Redesigning a minibinder against a DUF600 family protein

The target was a DUF600 family protein from Enterobacterales.

Target sequence: MSLDDKIYAEIGQLLFNAAPDDAKKIIMDAQLSLDGNCCQFKYNYINDSNDKHWFLPEDGLTDHKLRELLVSLRQFFVENIHSEQPPHWSGCIVTVDVEKMKLNVDFKYED

Starting binder sequence: NGDPPLMAFDVLVGLVRNEPAKFRRLARFFKENPEELQKLIDHVRKEYGDDEVIAKIKKIVAEQ

Structure prediction before any mutation:
């Protein structure tokens, strides 16, 4: 498992543990500041009836842990991606599919 | 890039031992994917040698 796969797995675990027990999909919309010191989070889940609801993690440290993971992931891109495209994504949308045990990440970039 | 994993097998073992209701939320995946269930069982046998955990995994999955 690559280093970035370990980071993704930890994000998935935090979201799975934070979401309500009836969540079948979990959606995290994150906006990470350039210096990494601030991250705005929006959390939603989809239940068995396909209703979408927002939620807040009960553990107050979840946002902090997720921000630290996103900072580490962005640093991984800086250190390990050898392309002309800058590794300066400004945020991401993470989708956890509980039924398929899969995680997807769509990165956001600013012009 | 391949698809990143949701959880490592060692994390799943912790759920079976300490939070089985959370593992139950994932048990349908293993019921529907018997090769993945066998990989989890083989992992537990090799790394933990814990037949009680294996039996609990099989029981929870069979209940789905």
């Amino acid at each position: 498992m690559s280093l970035d796969d370990k980071i993704y797995a930890e994000i998935g675990q935090l979201l799975f543990n934070a979401a309500p027990d009836d969540a079948k999909k979990i959606i995290m919309d994150a906006q990470l500041s350039l210096d990494g010191n601030c991250c705005q989070f929006k959390y939603n889940y989809i239940n068995d009836s396909n209703d979408k609801h927002w939620f807040l993690p009960e553990d107050g440290l979840t946002d902090h842990k997720l921000r630290e993971l996103l900072v580490s992931l962005r640093q991984f891109f800086v250190e390990n991606i050898h392309s002309e495209q800058p590794p300066h994504w400004s945020g991401c949308i993470v989708t956890v599919d509980v039924e398929k045990m899969k995680l997807n990440v769509d990165f956001k970039y600013e012009d | 890039n391949g698809d990143p994993p949701l959880m490592a097998f060692d994390v799943l073992v912790g759920l079976v031992r300490n939070e089985p209701a959370k593992f139950r939320r994932l048990a349908r995946f293993f019921k529907e994917n018997p090769e993945e269930l066998q990989k989890l069982i083989d992992h537990v046998r090799k790394e933990y040698g814990d037949d009680e955990v294996i039996a609990k995994i099989k029981k929870i999955v069979a209940e789905q």

All structures, and the effects on binding judged from them, were computed rather than measured.

1. The first candidate made the substitution P4R in the starting binder, the initial template. Its loop residue P4 rested against target Y8 and L103. The substitution produced a large gain in predicted binding. R4 formed salt bridges with target D4 and D5, kept the Y8 contact and hydrogen-bonded to L103, backbone to backbone. Binder D3 and L6 also gained hydrogen bonds, to target N104 and M101 respectively. Charge pairing probably helped, as did the backbone NH that proline lacks. This candidate became the template.

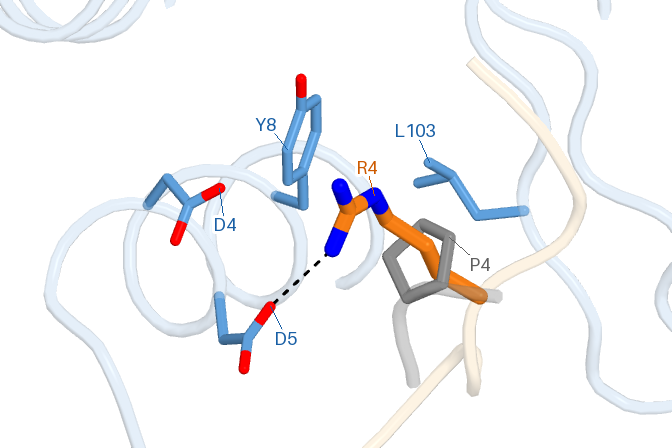
P4R with target D4, D5, Y8 and L103, showing the old side chain in gray, the new in orange and target residues in blue. Only one of the repeated predictions is pictured each time, with dashes for its possible hydrogen bonds; the discussion ignores those that don't recur across predictions.

2. L12W altered a leucine in the binder's first helix that touched target M101. Predicted affinity sank far below the template's. The candidate could not be placed reliably on the target, so there were no new contacts to interpret. The bulky indole may simply not have fitted.

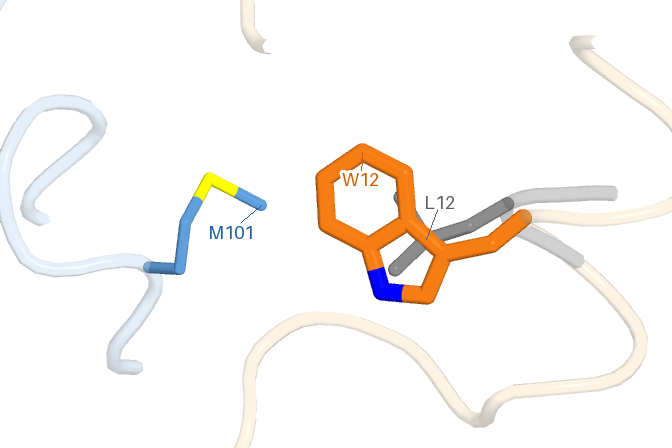
L12W beside target M101.

3. L12R replaced the same leucine, next to target M101, with a charged residue. Against the template, the prediction came out worse. R12 still reached M101, but hydrogen bonds from binder D3 to target N104 and binder K22 to target N17 disappeared. Together with the tryptophan result, this suggested a preference for a moderately sized, nonpolar side chain.

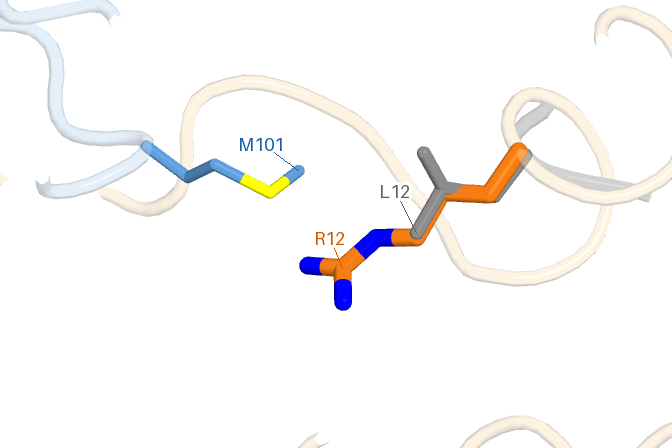
L12R beside target M101.

4. L6Y changed a binder loop leucine that lay against target G12, V96, M101 and K102 and shared a backbone hydrogen bond with M101. Introduced into the template, it reduced predicted binding. Y6 additionally touched target Q13 and F16, and its backbone bonded to Q13, but the bond to M101 was gone. The larger ring probably shifted the loop out of its backbone pairing.

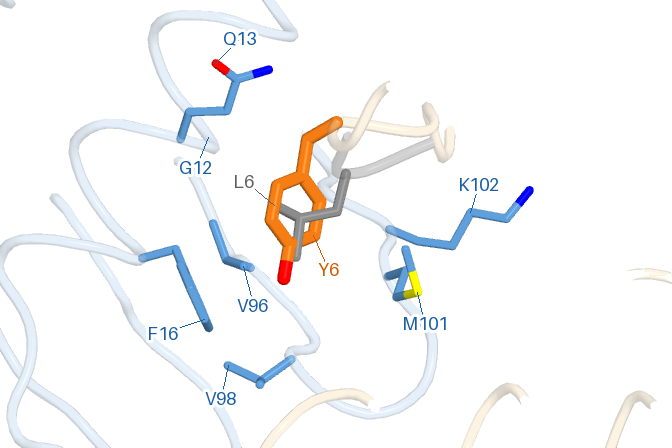
L6Y among target G12, Q13, F16, V96, M101 and K102.

5. D3Y replaced the binder loop aspartate that hydrogen-bonded to target N104. This candidate's computed affinity fell below the template's. Y3 leaned on N104 without bonding to it, while binder N1 gained a hydrogen bond to the backbone of target F107 and binder M7 reached target Q13. Those additions apparently did not make up for losing a small, charged side chain.

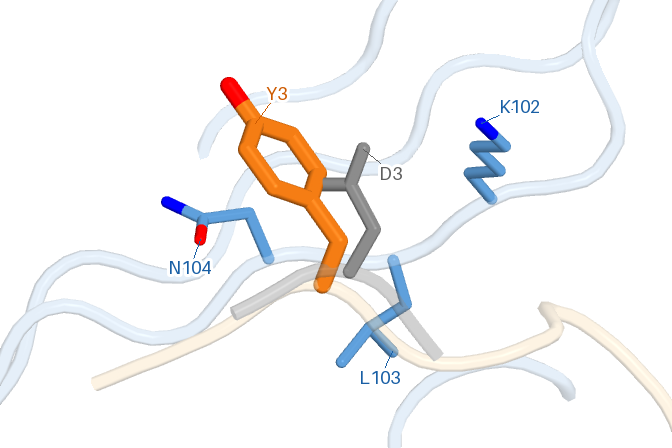
D3Y with target K102, L103 and N104.

6. K22I altered a lysine in the binder's second helix that lay along target F16 and hydrogen-bonded to N17. The modelled result was far worse than for the template. I22 kept the F16 contact but had no polar group to offer N17. Lysine probably suited this spot because its hydrocarbon stem could cover the ring while its amine reached a polar partner.

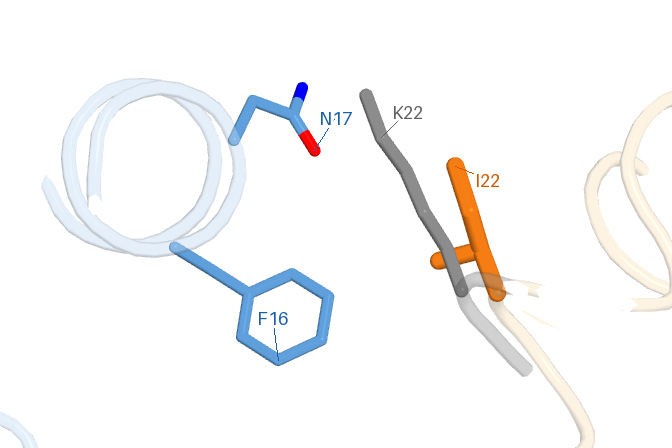
K22I with target F16 and N17.

7. N1Q lengthened the binder's first residue, which touched target F107. The substitution produced essentially no net change in predicted binding. Q1 kept that contact and added a backbone hydrogen bond with target V105. An extra bond may be worth little at a mobile chain end, and the template kept N1.

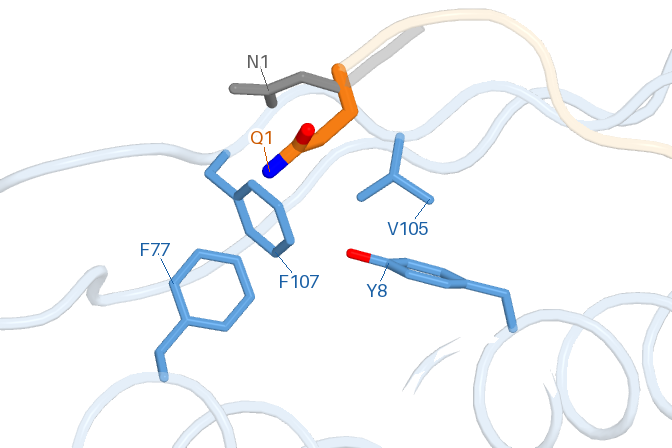
N1Q with target Y8, F77, V105 and F107.

8. A8S added a hydroxyl to a binder loop alanine that only grazed target M1. Predicted affinity rose above the template's. S8 made no consistent contact with the target, so the contacts did not explain the gain, although serine might have steadied the binder's own loop. A8S joined P4R in the template.

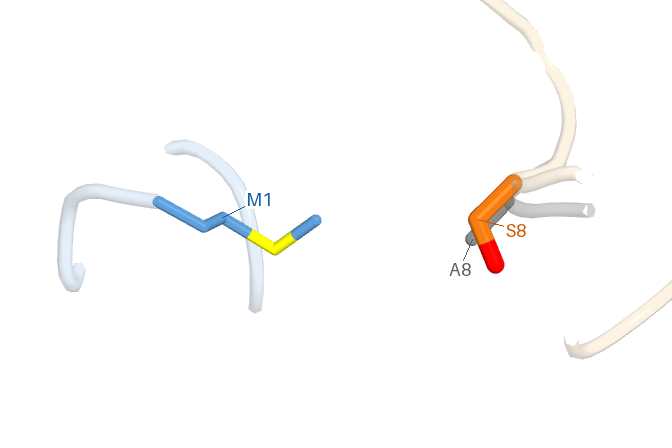
A8S with target M1.

9. R25F replaced an arginine in the binder's second helix that pressed against target F16 and D21 and hydrogen-bonded to the backbone of both. Compared with the template, the prediction was much worse. F25 only touched D21, and binder K22 lost its bond to target N17. The likely cause was that a phenyl ring cannot donate hydrogen bonds to backbone carbonyls.

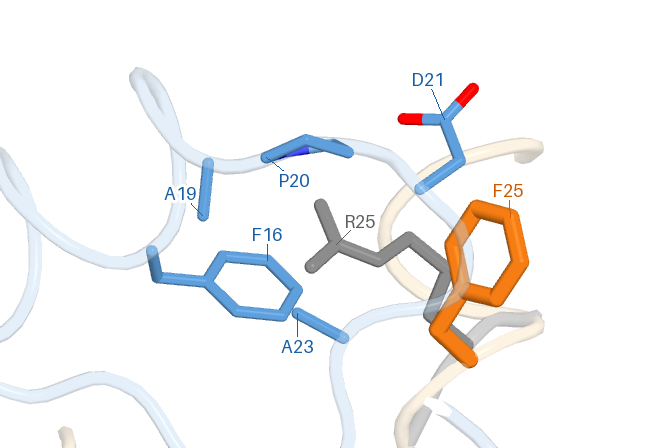
R25F with target F16, A19, P20, D21 and A23.

10. F30Y added a hydroxyl to a ring in the binder's second helix that sat against target M101. In the template, it brought a loss in predicted binding. Y30 kept the same contact, leaving no evident explanation. One possibility was the cost of placing a polar group in nonpolar surroundings without a partner.

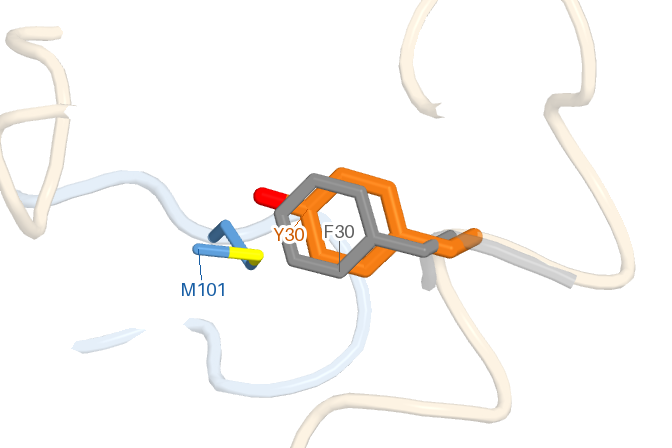
F30Y beside target M101.

11. R25H returned to the binder arginine that bonded to the backbone of target F16 and D21. Modelled affinity dropped far below the template's. H25 touched both residues but bonded to neither, and the hydrogen bonds from binder D3 and K22 to target N104 and N17 also vanished. Histidine can donate a hydrogen bond but was probably too short here. Both replacements thus pointed to a need for arginine's combination of reach and donor groups.

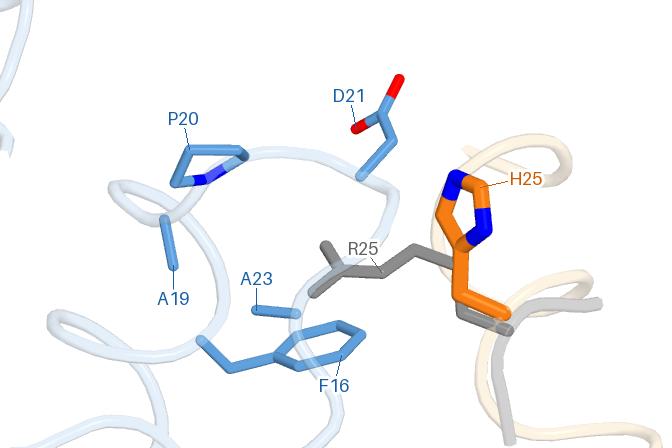
R25H with target F16, A19, P20, D21 and A23.

12. M7L exchanged a binder loop methionine, which touched target F16, for a branched residue of similar size. Candidate and template were predicted to be roughly equivalent. L7 lay against target Q13 and F16, suggesting that either nonpolar side chain could cover this surface. The template retained M7.

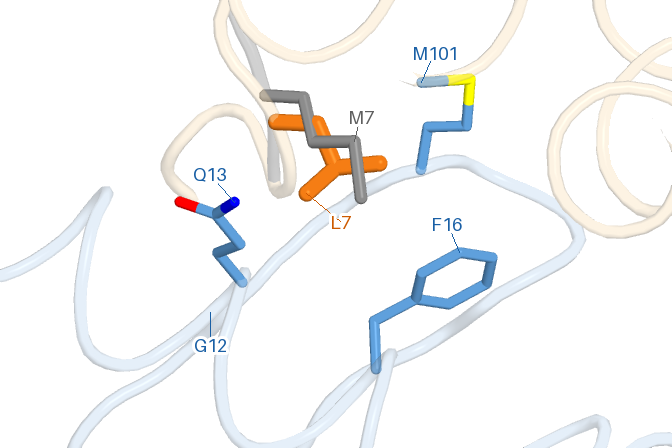
M7L with target G12, Q13, F16 and M101.

13. V11A trimmed a valine in the binder's first helix that contacted target Q13. Introduced into the template, it gave a large gain in predicted binding. A11 still touched Q13. Binder K22 gained a hydrogen bond to the backbone of target N17, binder R25 traded its bond to the backbone of target F16 for one to A23, and binder D3 lost its bond to target N104. Alanine, smaller and better suited to a helix, may have let the binder settle more favorably. V11A was carried forward with P4R and A8S.

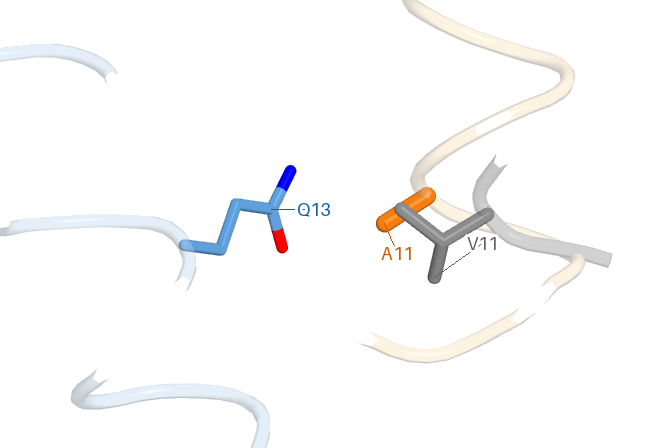
V11A beside target Q13.

14. L26Y altered a leucine in the binder's second helix that touched both target F16 and M101. Expected affinity fell far below that of the new template. No dependable bound arrangement emerged, so the reason remained uncertain. Tyrosine may have been too large or too polar for the space by these hydrophobic residues.

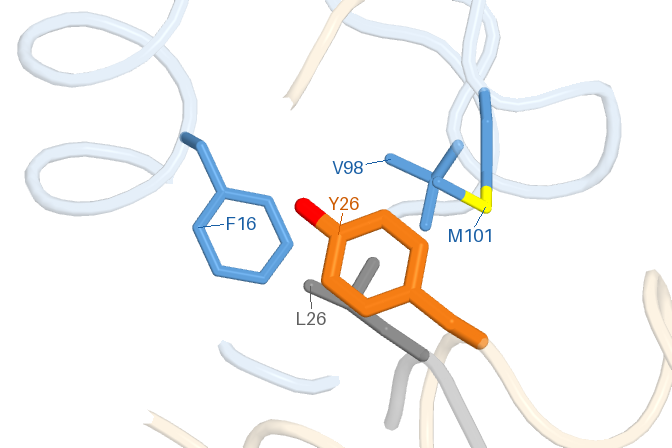
L26Y with target F16, V98 and M101.

15. M7W enlarged the binder loop methionine, which now rested on target Q13 and F16. The prediction was far worse than for the template. W7 kept both contacts and reached target M101. Binder L6 gained contact with target Q13 but lost V96, and binder K22 lost its bond to the backbone of target N17. Since leucine had been tolerated, the likely problem was bulk that displaced neighboring residues.

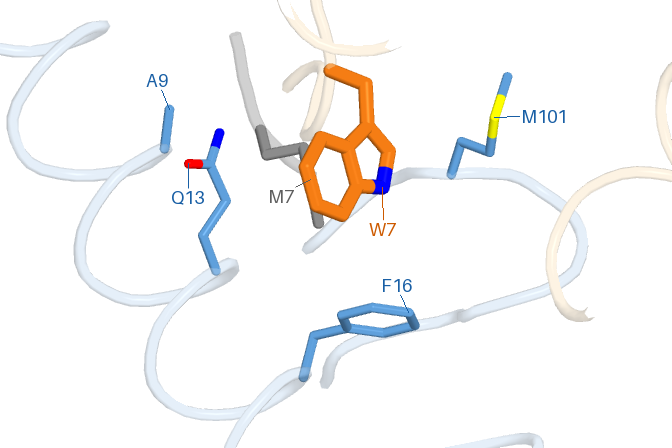
M7W with target A9, Q13, F16 and M101.

16. L6Y was tried again, now alongside A8S and V11A. Binder L6 still touched target G12, V96, M101 and K102, with its backbone bonded to M101. The substitution caused a large loss in predicted binding. Y6 added contacts with target Q13 and F16 and hydrogen bonds to Q13 and the V98 backbone, but again gave up the M101 bond. Binder R4 also lost its salt bridge to target D4, which might explain the steeper loss this time.

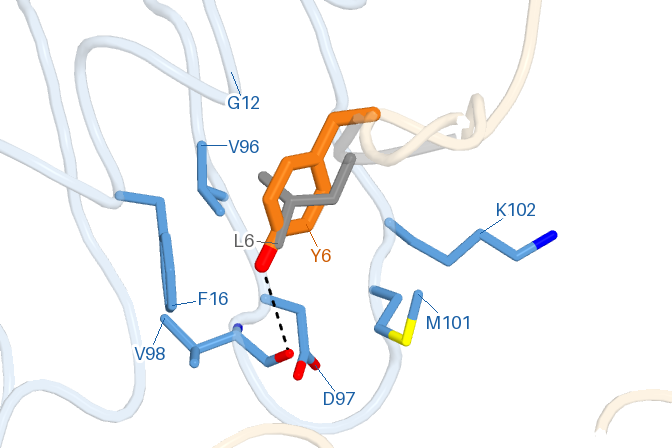
L6Y among target G12, F16, V96, V98, M101 and K102.

17. G2N added a side chain to a binder loop glycine that scarcely reached target N104. Predicted affinity stayed about level with the template's. N2 only brushed target L103 and N104, probably too lightly to matter, and the substitution was not kept.

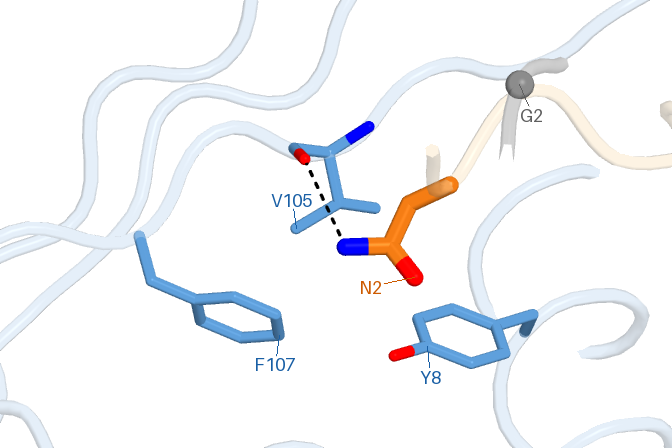
G2N with target Y8, V105 and F107, with the old binder laid onto the new pose.

The best design was candidate 13, which carried P4R, A8S and V11A. It was predicted to bind far better than the starting design, and its interface was modelled with confidence.

Final binder sequence: NGDRPLMSFDALVGLVRNEPAKFRRLARFFKENPEELQKLIDHVRKEYGDDEVIAKIKKIVAEQ

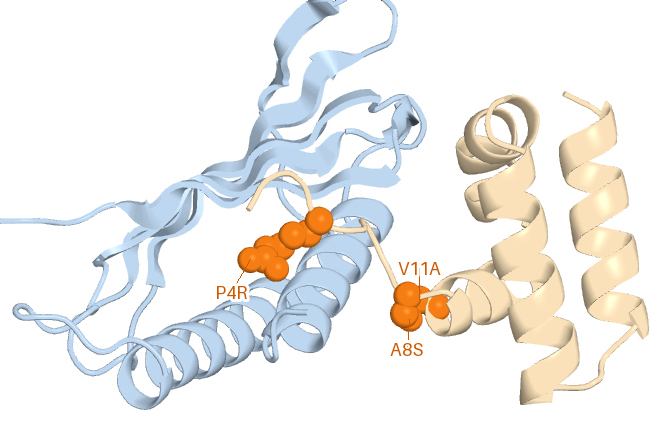
The final complex, with the target in pale blue, the binder in pale orange and side chains that differ from the start as orange spheres.

The predictions favored a binder that covered target F16 and M101 with nonpolar side chains: L6, M7, L12, L15, L26, F29 and F30, of which L15 and F29 were never varied. Leucine did best at binder positions 6, 12 and 26, methionine or leucine served at 7, and phenylalanine was preferred to tyrosine at 30. Around this patch, they favored long, basic binder residues: R4 to pair with target D4 and D5, K22 to reach target N17, and R25 to bond to the target backbone at D21 and A23. They also favored backbone hydrogen bonds from binder positions 4 and 6 to target L103 and M101, a small alanine at binder position 11 and, for unclear reasons, serine at 8.

The binder changes to avoid, by these predictions, were larger aromatic rings at 3, 6, 7, 12 and 26, arginine at 12, and replacements that removed the hydrogen bonds of K22 or R25. Touching more of the target did not improve predicted binding when it came at the expense of the interactions made by binder L6 or K22.